# Engineering a nanobody against a phage head-tail joining domain

The target is a phage head-tail joining protein domain-containing protein from Planctomycetota.

Target sequence: MADLLEQAASWLGRMRNAHLARAVTYQRGGQSVDLSATLGSTDYQVADESGLTVQAVATDFLIAADRLVLDGIRTLPRPGDRIRLADGERVKVYEVLDLAGGGHFRPSDPYGQTLRIHTKQVDEES

Starting nanobody, numbered sequentially along the chain: EVQLVESGGGLVQAGGSLRLSCVASGITSSLYYMAWYRQPPGNERDWVATIMGDITDYADSVKGRFTVSRDNAKNTLYLQMNSLEPEDTATYYCWDYLRGIWGQGTLVTVSS

A model of the two together, with the target as the first chain:
């Protein structure tokens, strides 16, 4: 029997997604899947070209882990995967990247039902 | 306080095998969300493999040669490395996604 706290956390996550979620297309090579994602951010530090440490902000996409299915195979985010987000007439393109020392995704809840994927915008298309 | 300690690194000839271990101290049951990374000399840390629940995934450069696994009874994460190549030379780190911590690293040197 599932933990009552786990069931409540899952229900609350679904309620938030129903009201705040955006449709995105998750891409790896020639494969893609449409997902519902909530946007967030993660601060991190990176060395610039001169070696100085600067603050940067990753754009995070929170998705249901069991919906990340490519070519019929349940998978996990990889560096270099892309997420496309429609924003009016434009499409923003984000790339999954490793935050310097923070990995490229993490579970957003202790039960691993939601993944927080770290990205950087790399393009914008019309 | 939680710490991750890698071991099992060493010098090996190309074509050889090594098994790396990552032992979690202060944790008794939950290595569900773990990864291996490696840092080649003079380069940035690269993702190698992830284990999350029953799902494993691998960087293309190691797929078919490396296998990640865990033994929760021993609080230990493993990386079995077969058919080693000189390009696999690196310090290997384990990563705990849930707790956001790195191990100290274990050096693997593959000679031709």
């Amino acid at each position: 029997m599932a933990d009552l706290l786990e069931q409540a956390a899952s229900w609350l996550g679904r309620m938030r997604n129903a009201h705040l979620a955006r449709a995105v297309t998750y891409q790896r090579g020639g494969q893609s899947v449409d997902l519902s994602a909530t946007l967030g951010s993660t601060d991190y530090q990176v060395a610039d070209e001169s070696g100085l440490t600067v603050q940067a902000v990753a754009t995070d996409f929170l998705i249901a882990a069991d919906r990340l299915v490519l070519d019929g195979i349940r998978t996990l985010p990889r560096p270099g995967d892309r997420i496309r987000l429609a924003d009016g007439e434009r499409v923003k393109v984000y790339e999954v990247l490793d935050l310097a020392g923070g990995g490229h995704f993490r579970p957003s809840d202790p039960y691993g039902q939601t993944l927080r994927i770290h990205t950087k915008q790399v393009d914008e298309e019309s | 306080e939680v710490q991750l300690v890698e071991s099992g690194g060493g010098l090996v000839q190309a074509g050889g095998s090594l098994r790396l271990s990552c032992v979690a101290s202060g944790i008794t049951s939950s290595l569900y969300y773990m990864a291996w990374y490696r840092q080649p000399p003079g380069n940035e840390r690269d993702w190698v493999a992830t284990i999350m629940g029953d799902i494993t995934d691998y960087a293309d450069s190691v797929k078919g040669r490396f296998t990640v696994s865990r033994d929760n009874a021993k609080n230990t994460l493993y990386l079995q490395m077969n058919s080693l190549e000189p390009e696999d030379t690196a310090t290997y780190y384990c990563w705990d996604y849930l707790r956001g911590i790195w191990g100290q690293g274990t050096l693997v040197t593959v000679s031709s």

None of these binders has been made or assayed, so every structure and outcome is a prediction.

## The binder's CDR loops

The first design carries Tyr33Trp + Asp57Glu + Leu98Asn, and its predicted grip on the target is far looser than that of the starting nanobody. Originally, binder Tyr33 hydrogen-bonds to the backbone of target Tyr111 and Gly112, binder Asp57 forms a salt bridge with target Arg78, and binder Leu98 rests on target Pro110. The mutant cannot be placed reliably, and no single mutation can be blamed. The starting nanobody remains the incumbent, the best design so far.

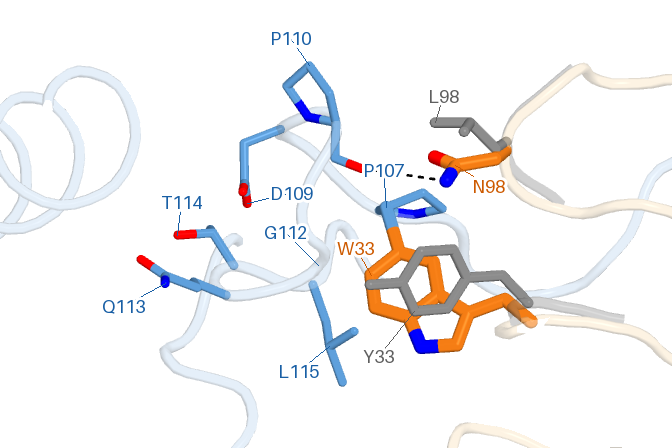
Tyr33Trp + Leu98Asn near target Pro107, Pro110 and Gly112, with old side chains gray, new ones orange and target residues blue. These views use one predicted model apiece and draw its polar contacts as dashes; the discussion ignores those that don't recur across predictions.

Tyr97Leu, in CDR3, registers as a large predicted improvement on the incumbent and is kept. Tyrosine lies against target Phe105, Arg106 and Pro107, whereas leucine retains Phe105 and Pro107. Elsewhere, binder Tyr33 gains packing and a backbone hydrogen bond with target Pro110, and binder Trp95 reaches target Gly103. A smaller hydrophobic side chain may let its neighbors settle closer.

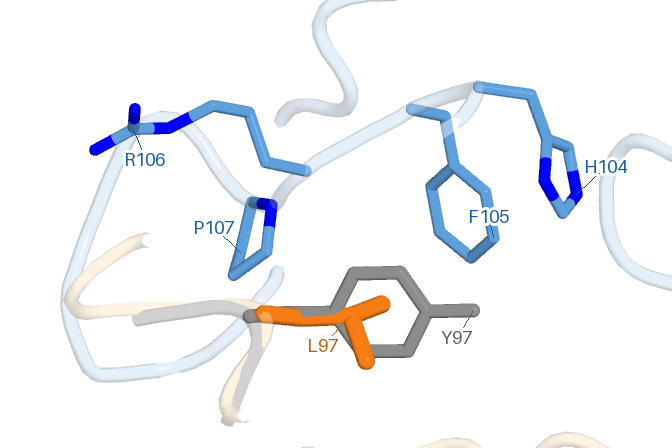
Tyr97Leu beside target Phe105, Arg106 and Pro107.

Tyr33Phe + Ile55Leu + Trp95Leu is flagged by the prediction as probably tighter than the incumbent. Binder Phe33 gives up the tyrosine's hydrogen bonds but covers target Pro107, Pro110, Tyr111 and Gly112. Binder Leu55 meets target Arg74 and Leu76 as isoleucine does, while Leu95 only grazes target Gly102 and Gly103, where tryptophan packs. Some packing by binder Met52 and Leu97 also disappears, so the contacts do not readily explain the gain. All three mutations go forward, with none individually credited.

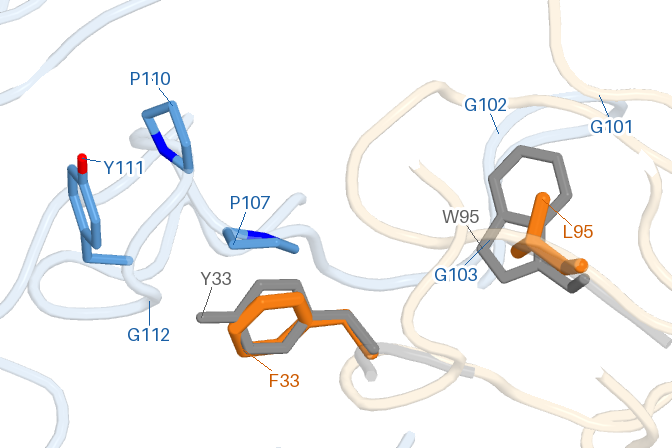
Tyr33Phe + Trp95Leu with target Gly102, Gly103, Pro107 and Tyr111.

## CDR2 and the surface around target Leu76 and Arg78

Compared with the incumbent, Met52Glu produces far looser predicted binding. Methionine sits against target Leu76 and Leu115, while the glutamate design has no dependable binding geometry. The likely cost is stripping water from a carboxylate beside hydrocarbon side chains that offer it no polar partner.

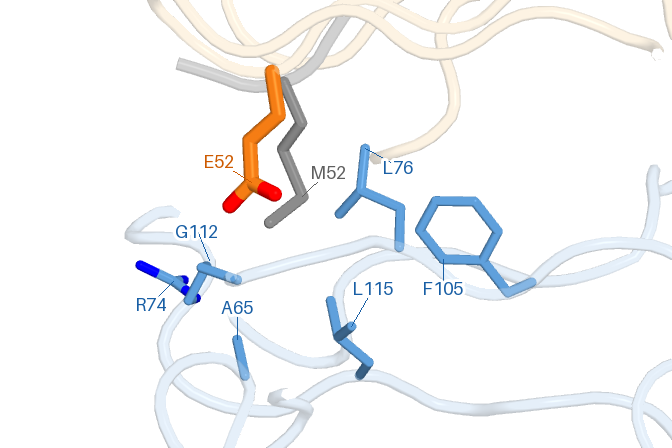
Met52Glu laid onto the earlier design's pose, near target Leu76, Phe105 and Leu115.

Asp57Lys is expected to leave the binder much less able to bind the target. Aspartate packs against target Arg78 and pairs with its charge; with lysine, no convincing complex emerges. Reversing the charge presumably replaces that attraction with repulsion, and the binder keeps Asp57.

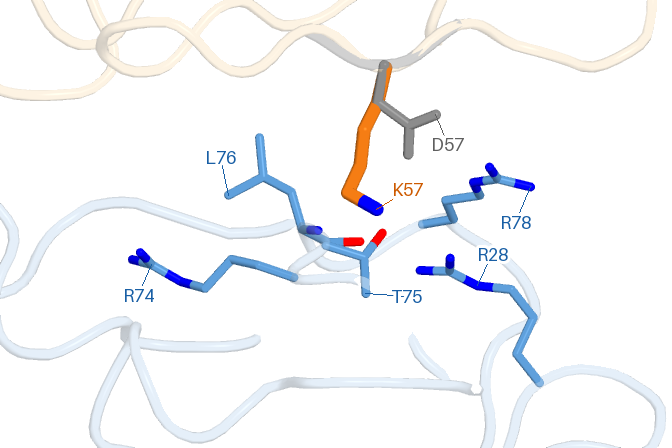
Asp57Lys superimposed on the earlier design's pose, near target Arg74, Leu76 and Arg78.

When Met52Phe is put into the binder, predicted affinity rises. Phenylalanine preserves methionine's contacts with target Leu76 and Leu115 and extends to target Phe105, Pro107 and Gly112. Its broad ring appears to fill this largely nonpolar patch more completely, a reading that also fits the poor result with glutamate. This design becomes the incumbent.

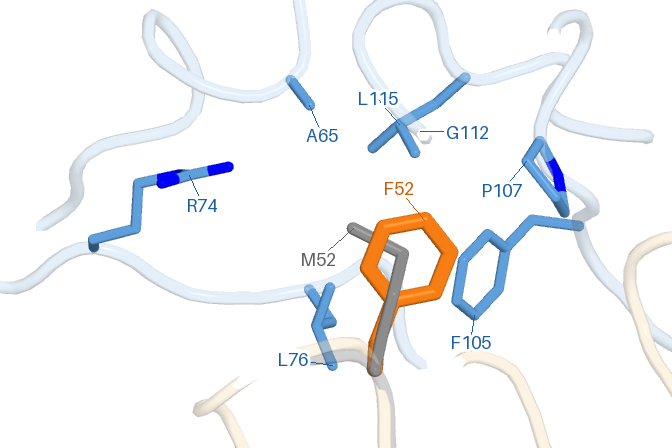
Met52Phe among target Leu76, Phe105, Pro107, Gly112 and Leu115.

## The target's glycine-rich loop and neighboring surfaces

With Leu95Ile in CDR3, the modelled grip on the target loosens. Leucine brushes target Gly102 and Gly103; isoleucine makes equally faint contact with target Gly101 and Gly102, and binder Arg45 now meets that same Gly101. These contacts do not account for the loss. Isoleucine's branch next to the backbone may suit the binder's local structure less well.

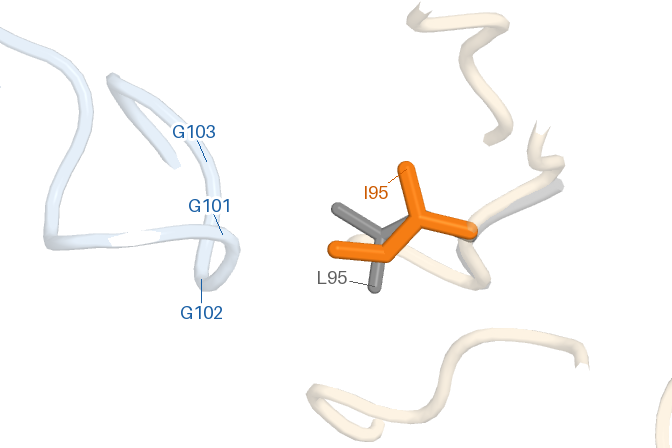
Leu95Ile beside target Gly101, Gly102 and Gly103.

Leu55Met, in CDR2, registers essentially no predicted change from the incumbent. Both side chains lie against target Arg74 and Leu76. Methionine adds target Thr75, while binder Leu98 loses its backbone hydrogen bond to target Arg106. The site seems to accept either hydrophobic side chain, and leucine stays.

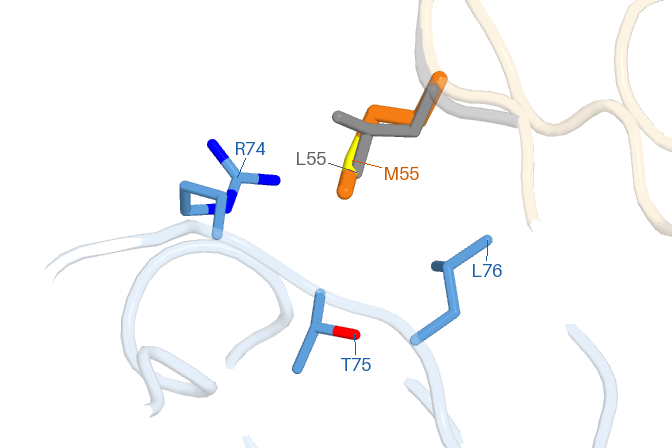
Leu55Met beside target Arg74, Thr75 and Leu76.

Phe33Tyr + Phe52Met + Gly53Tyr is computed to be probably looser than the incumbent. Binder Tyr33 adds hydrogen bonds to the backbone of target Pro110, Tyr111 and Gly112. Binder Tyr53 skims target Pro110 and Tyr111, whereas glycine has no lasting contact. Binder Met52, however, gives up target Phe105, Pro107 and Gly112. That reversal of an earlier gain plausibly contributes, though this design cannot separate the mutations. Extra hydrogen bonds evidently do not guarantee a better prediction.

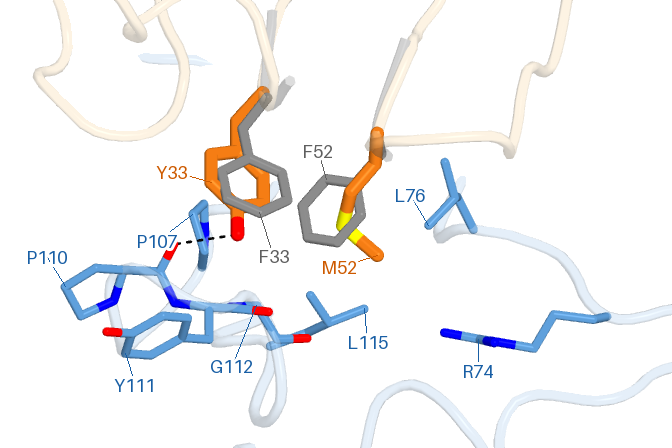
Phe33Tyr + Phe52Met with target Leu76, Pro107, Pro110, Tyr111 and Leu115.

## CDR3 and the target segment from Phe105 to Pro110

Relative to the incumbent, Leu97Tyr produces looser predicted binding. In the incumbent, leucine makes only light contact with target Phe105, Arg106 and Pro107, and tyrosine presses more fully on Phe105 and Pro107. Yet binder Phe33 trades target Tyr111 for Phe105 and Leu115, binder Thr50 loses target Phe105, and binder Tyr37 loses its hydrogen bond to the backbone of target His104. The ring seems to improve its own packing at its neighbors' expense.

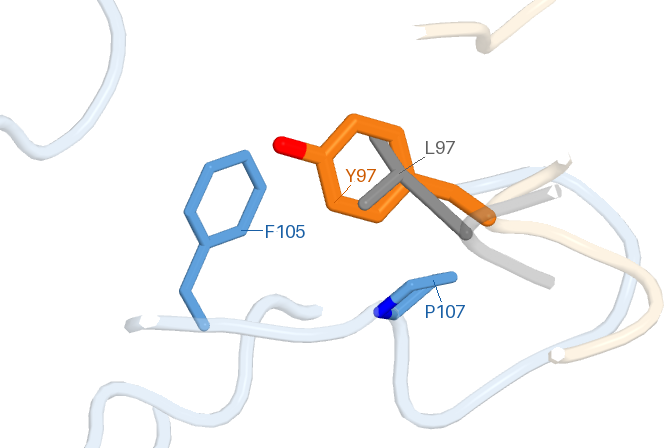
Leu97Tyr beside target Phe105 and Pro107.

Leu97Phe is predicted to leave the binder far less able to bind. Phenylalanine packs against target Phe105, Arg106 and Pro107, which leucine merely grazes, but binder Tyr37 loses target Gly103 and binder Leu98 loses its backbone hydrogen bond to target Arg106. Aromatic bulk again appears to disturb the surrounding fit, although the contacts do not explain why phenylalanine costs more than tyrosine.

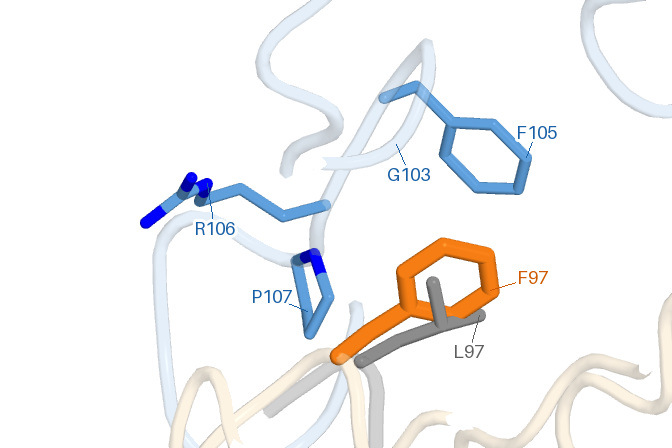
Leu97Phe with target Gly103, Phe105, Arg106 and Pro107.

When Leu98Ile is introduced, computed affinity falls. Both isomers rest on target Pro107 and Pro110, but only the leucine design makes the backbone hydrogen bond to target Arg106. Branching closer to the main chain may shift CDR3 enough to break that bond while leaving the nonpolar contacts in place.

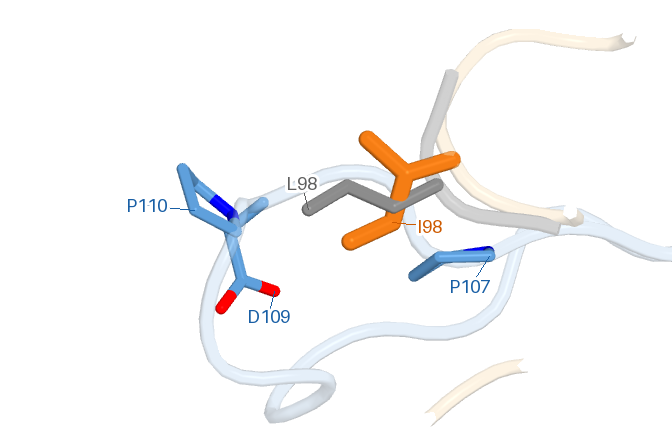
Leu98Ile near target Pro107, Asp109 and Pro110.

## The target surface from Arg74 to Gly112

With Phe33Tyr + Leu55Ser + Asp57Ala, the predicted grip loosens sharply, and the binder finds no trustworthy placement. In the incumbent, Phe33 covers target Pro107, Tyr111 and Gly112, Leu55 covers target Arg74 and Leu76, and Asp57 pairs with target Arg78. Serine offers little nonpolar surface and alanine cannot form a salt bridge. Both are plausible costs, but neither is isolated here.

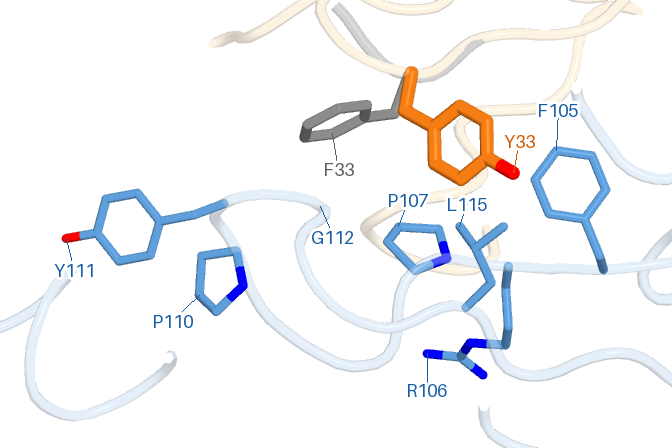
Phe33Tyr laid onto the earlier design's pose, near target Pro107, Pro110, Tyr111 and Gly112.

Leu55Pro registers as a large predicted regression from the incumbent. Leucine's packing on target Arg74 and Leu76 vanishes, and proline makes no persistent contact in its place. Binder Asp60 gains a salt bridge to target Arg78, which does not compensate. Proline probably lacks the reach of leucine, isoleucine or methionine, and it may also distort the CDR2 backbone.

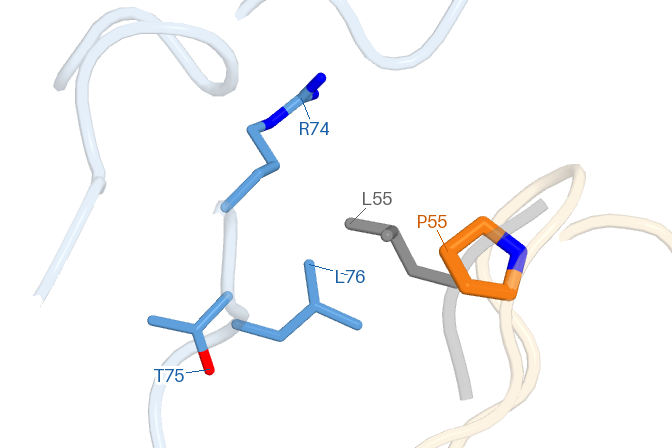
Leu55Pro with target Arg74, Thr75 and Leu76.

Phe33Ile + Asp57Lys + Leu97Pro is flagged as probably far looser than the incumbent in the prediction, which yields no reliable complex. The design removes the ring facing target Pro107 and Tyr111, reverses the charge facing target Arg78, and constrains the backbone near target Phe105. Asp57Lys is very damaging alone, so little can be inferred about the other mutations.

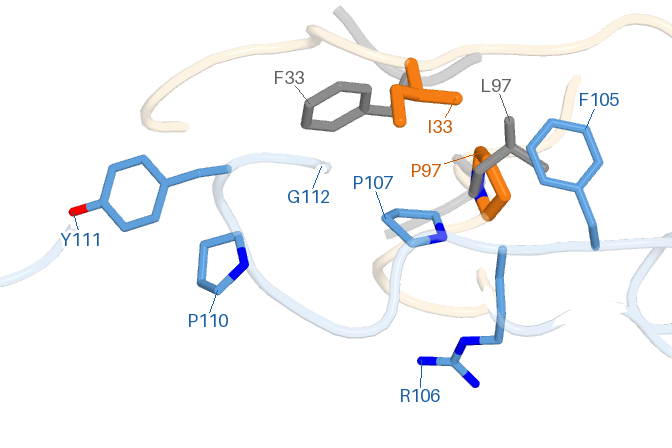
Phe33Ile + Leu97Pro superimposed on the earlier design's pose, near target Phe105, Pro107 and Tyr111.

Against the incumbent, Leu97Asn produces much looser modelled binding. Like leucine, asparagine only brushes target Phe105 and Pro107, and it no longer touches target Arg106. Binder Phe33 loses target Tyr111 and Gly112, and binder Tyr37 loses its hydrogen bond to the backbone of target His104. Avoiding bulk therefore seems insufficient: a polar amide of roughly leucine's size appears poorly suited to these nonpolar surroundings.

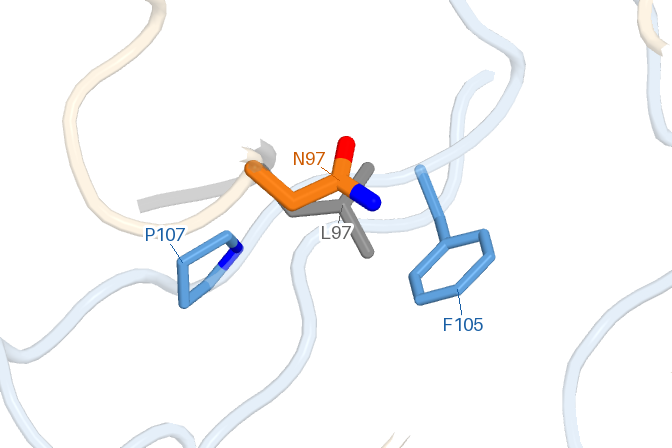
Leu97Asn beside target Phe105 and Pro107.

## The whole interface

The best design is the incumbent established by Met52Phe. It carries Tyr33Phe + Met52Phe + Ile55Leu + Trp95Leu + Tyr97Leu, has a confidently modelled interface, and is predicted to bind far better than the starting nanobody.

Final sequence: EVQLVESGGGLVQAGGSLRLSCVASGITSSLYFMAWYRQPPGNERDWVATIFGDLTDYADSVKGRFTVSRDNAKNTLYLQMNSLEPEDTATYYCLDLLRGIWGQGTLVTVSS

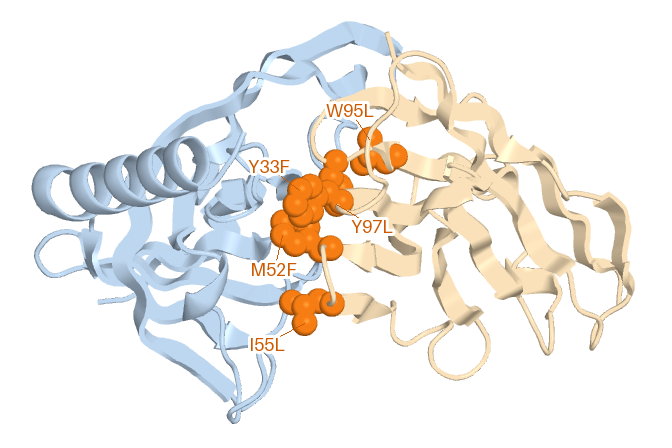
The final complex, with the target pale blue, the binder pale orange and side chains that differ from the start as orange spheres.

The predictions favor a largely hydrophobic binding face supported by a salt bridge. In CDR2, they favor phenylalanine at binder position 52 to span target Leu76, Phe105 and Leu115, leucine or methionine at 55 against target Arg74 and Leu76, and aspartate at 57 opposite target Arg78. In CDR3, they favor leucine at 95, 97 and 98, even though the first two touch the target only lightly. Phenylalanine at binder position 33 fits against target Pro107, Tyr111 and Gly112, but its benefit is never isolated.

The unmutated framework contributes too: binder Tyr37 hydrogen-bonds to target His104, binder Trp47 lies on target Arg78, Pro79 and His104, and binder Trp102 hydrogen-bonds to the backbone of target Gly101.

In the binder, the predictions disfavor glutamate at 52, proline at 55, lysine at 57, isoleucine at 95 or 98, and an aromatic ring or asparagine at 97. They favor judging a side chain by the fit of the whole interface, since closer packing at one position can come with losses at its neighbors.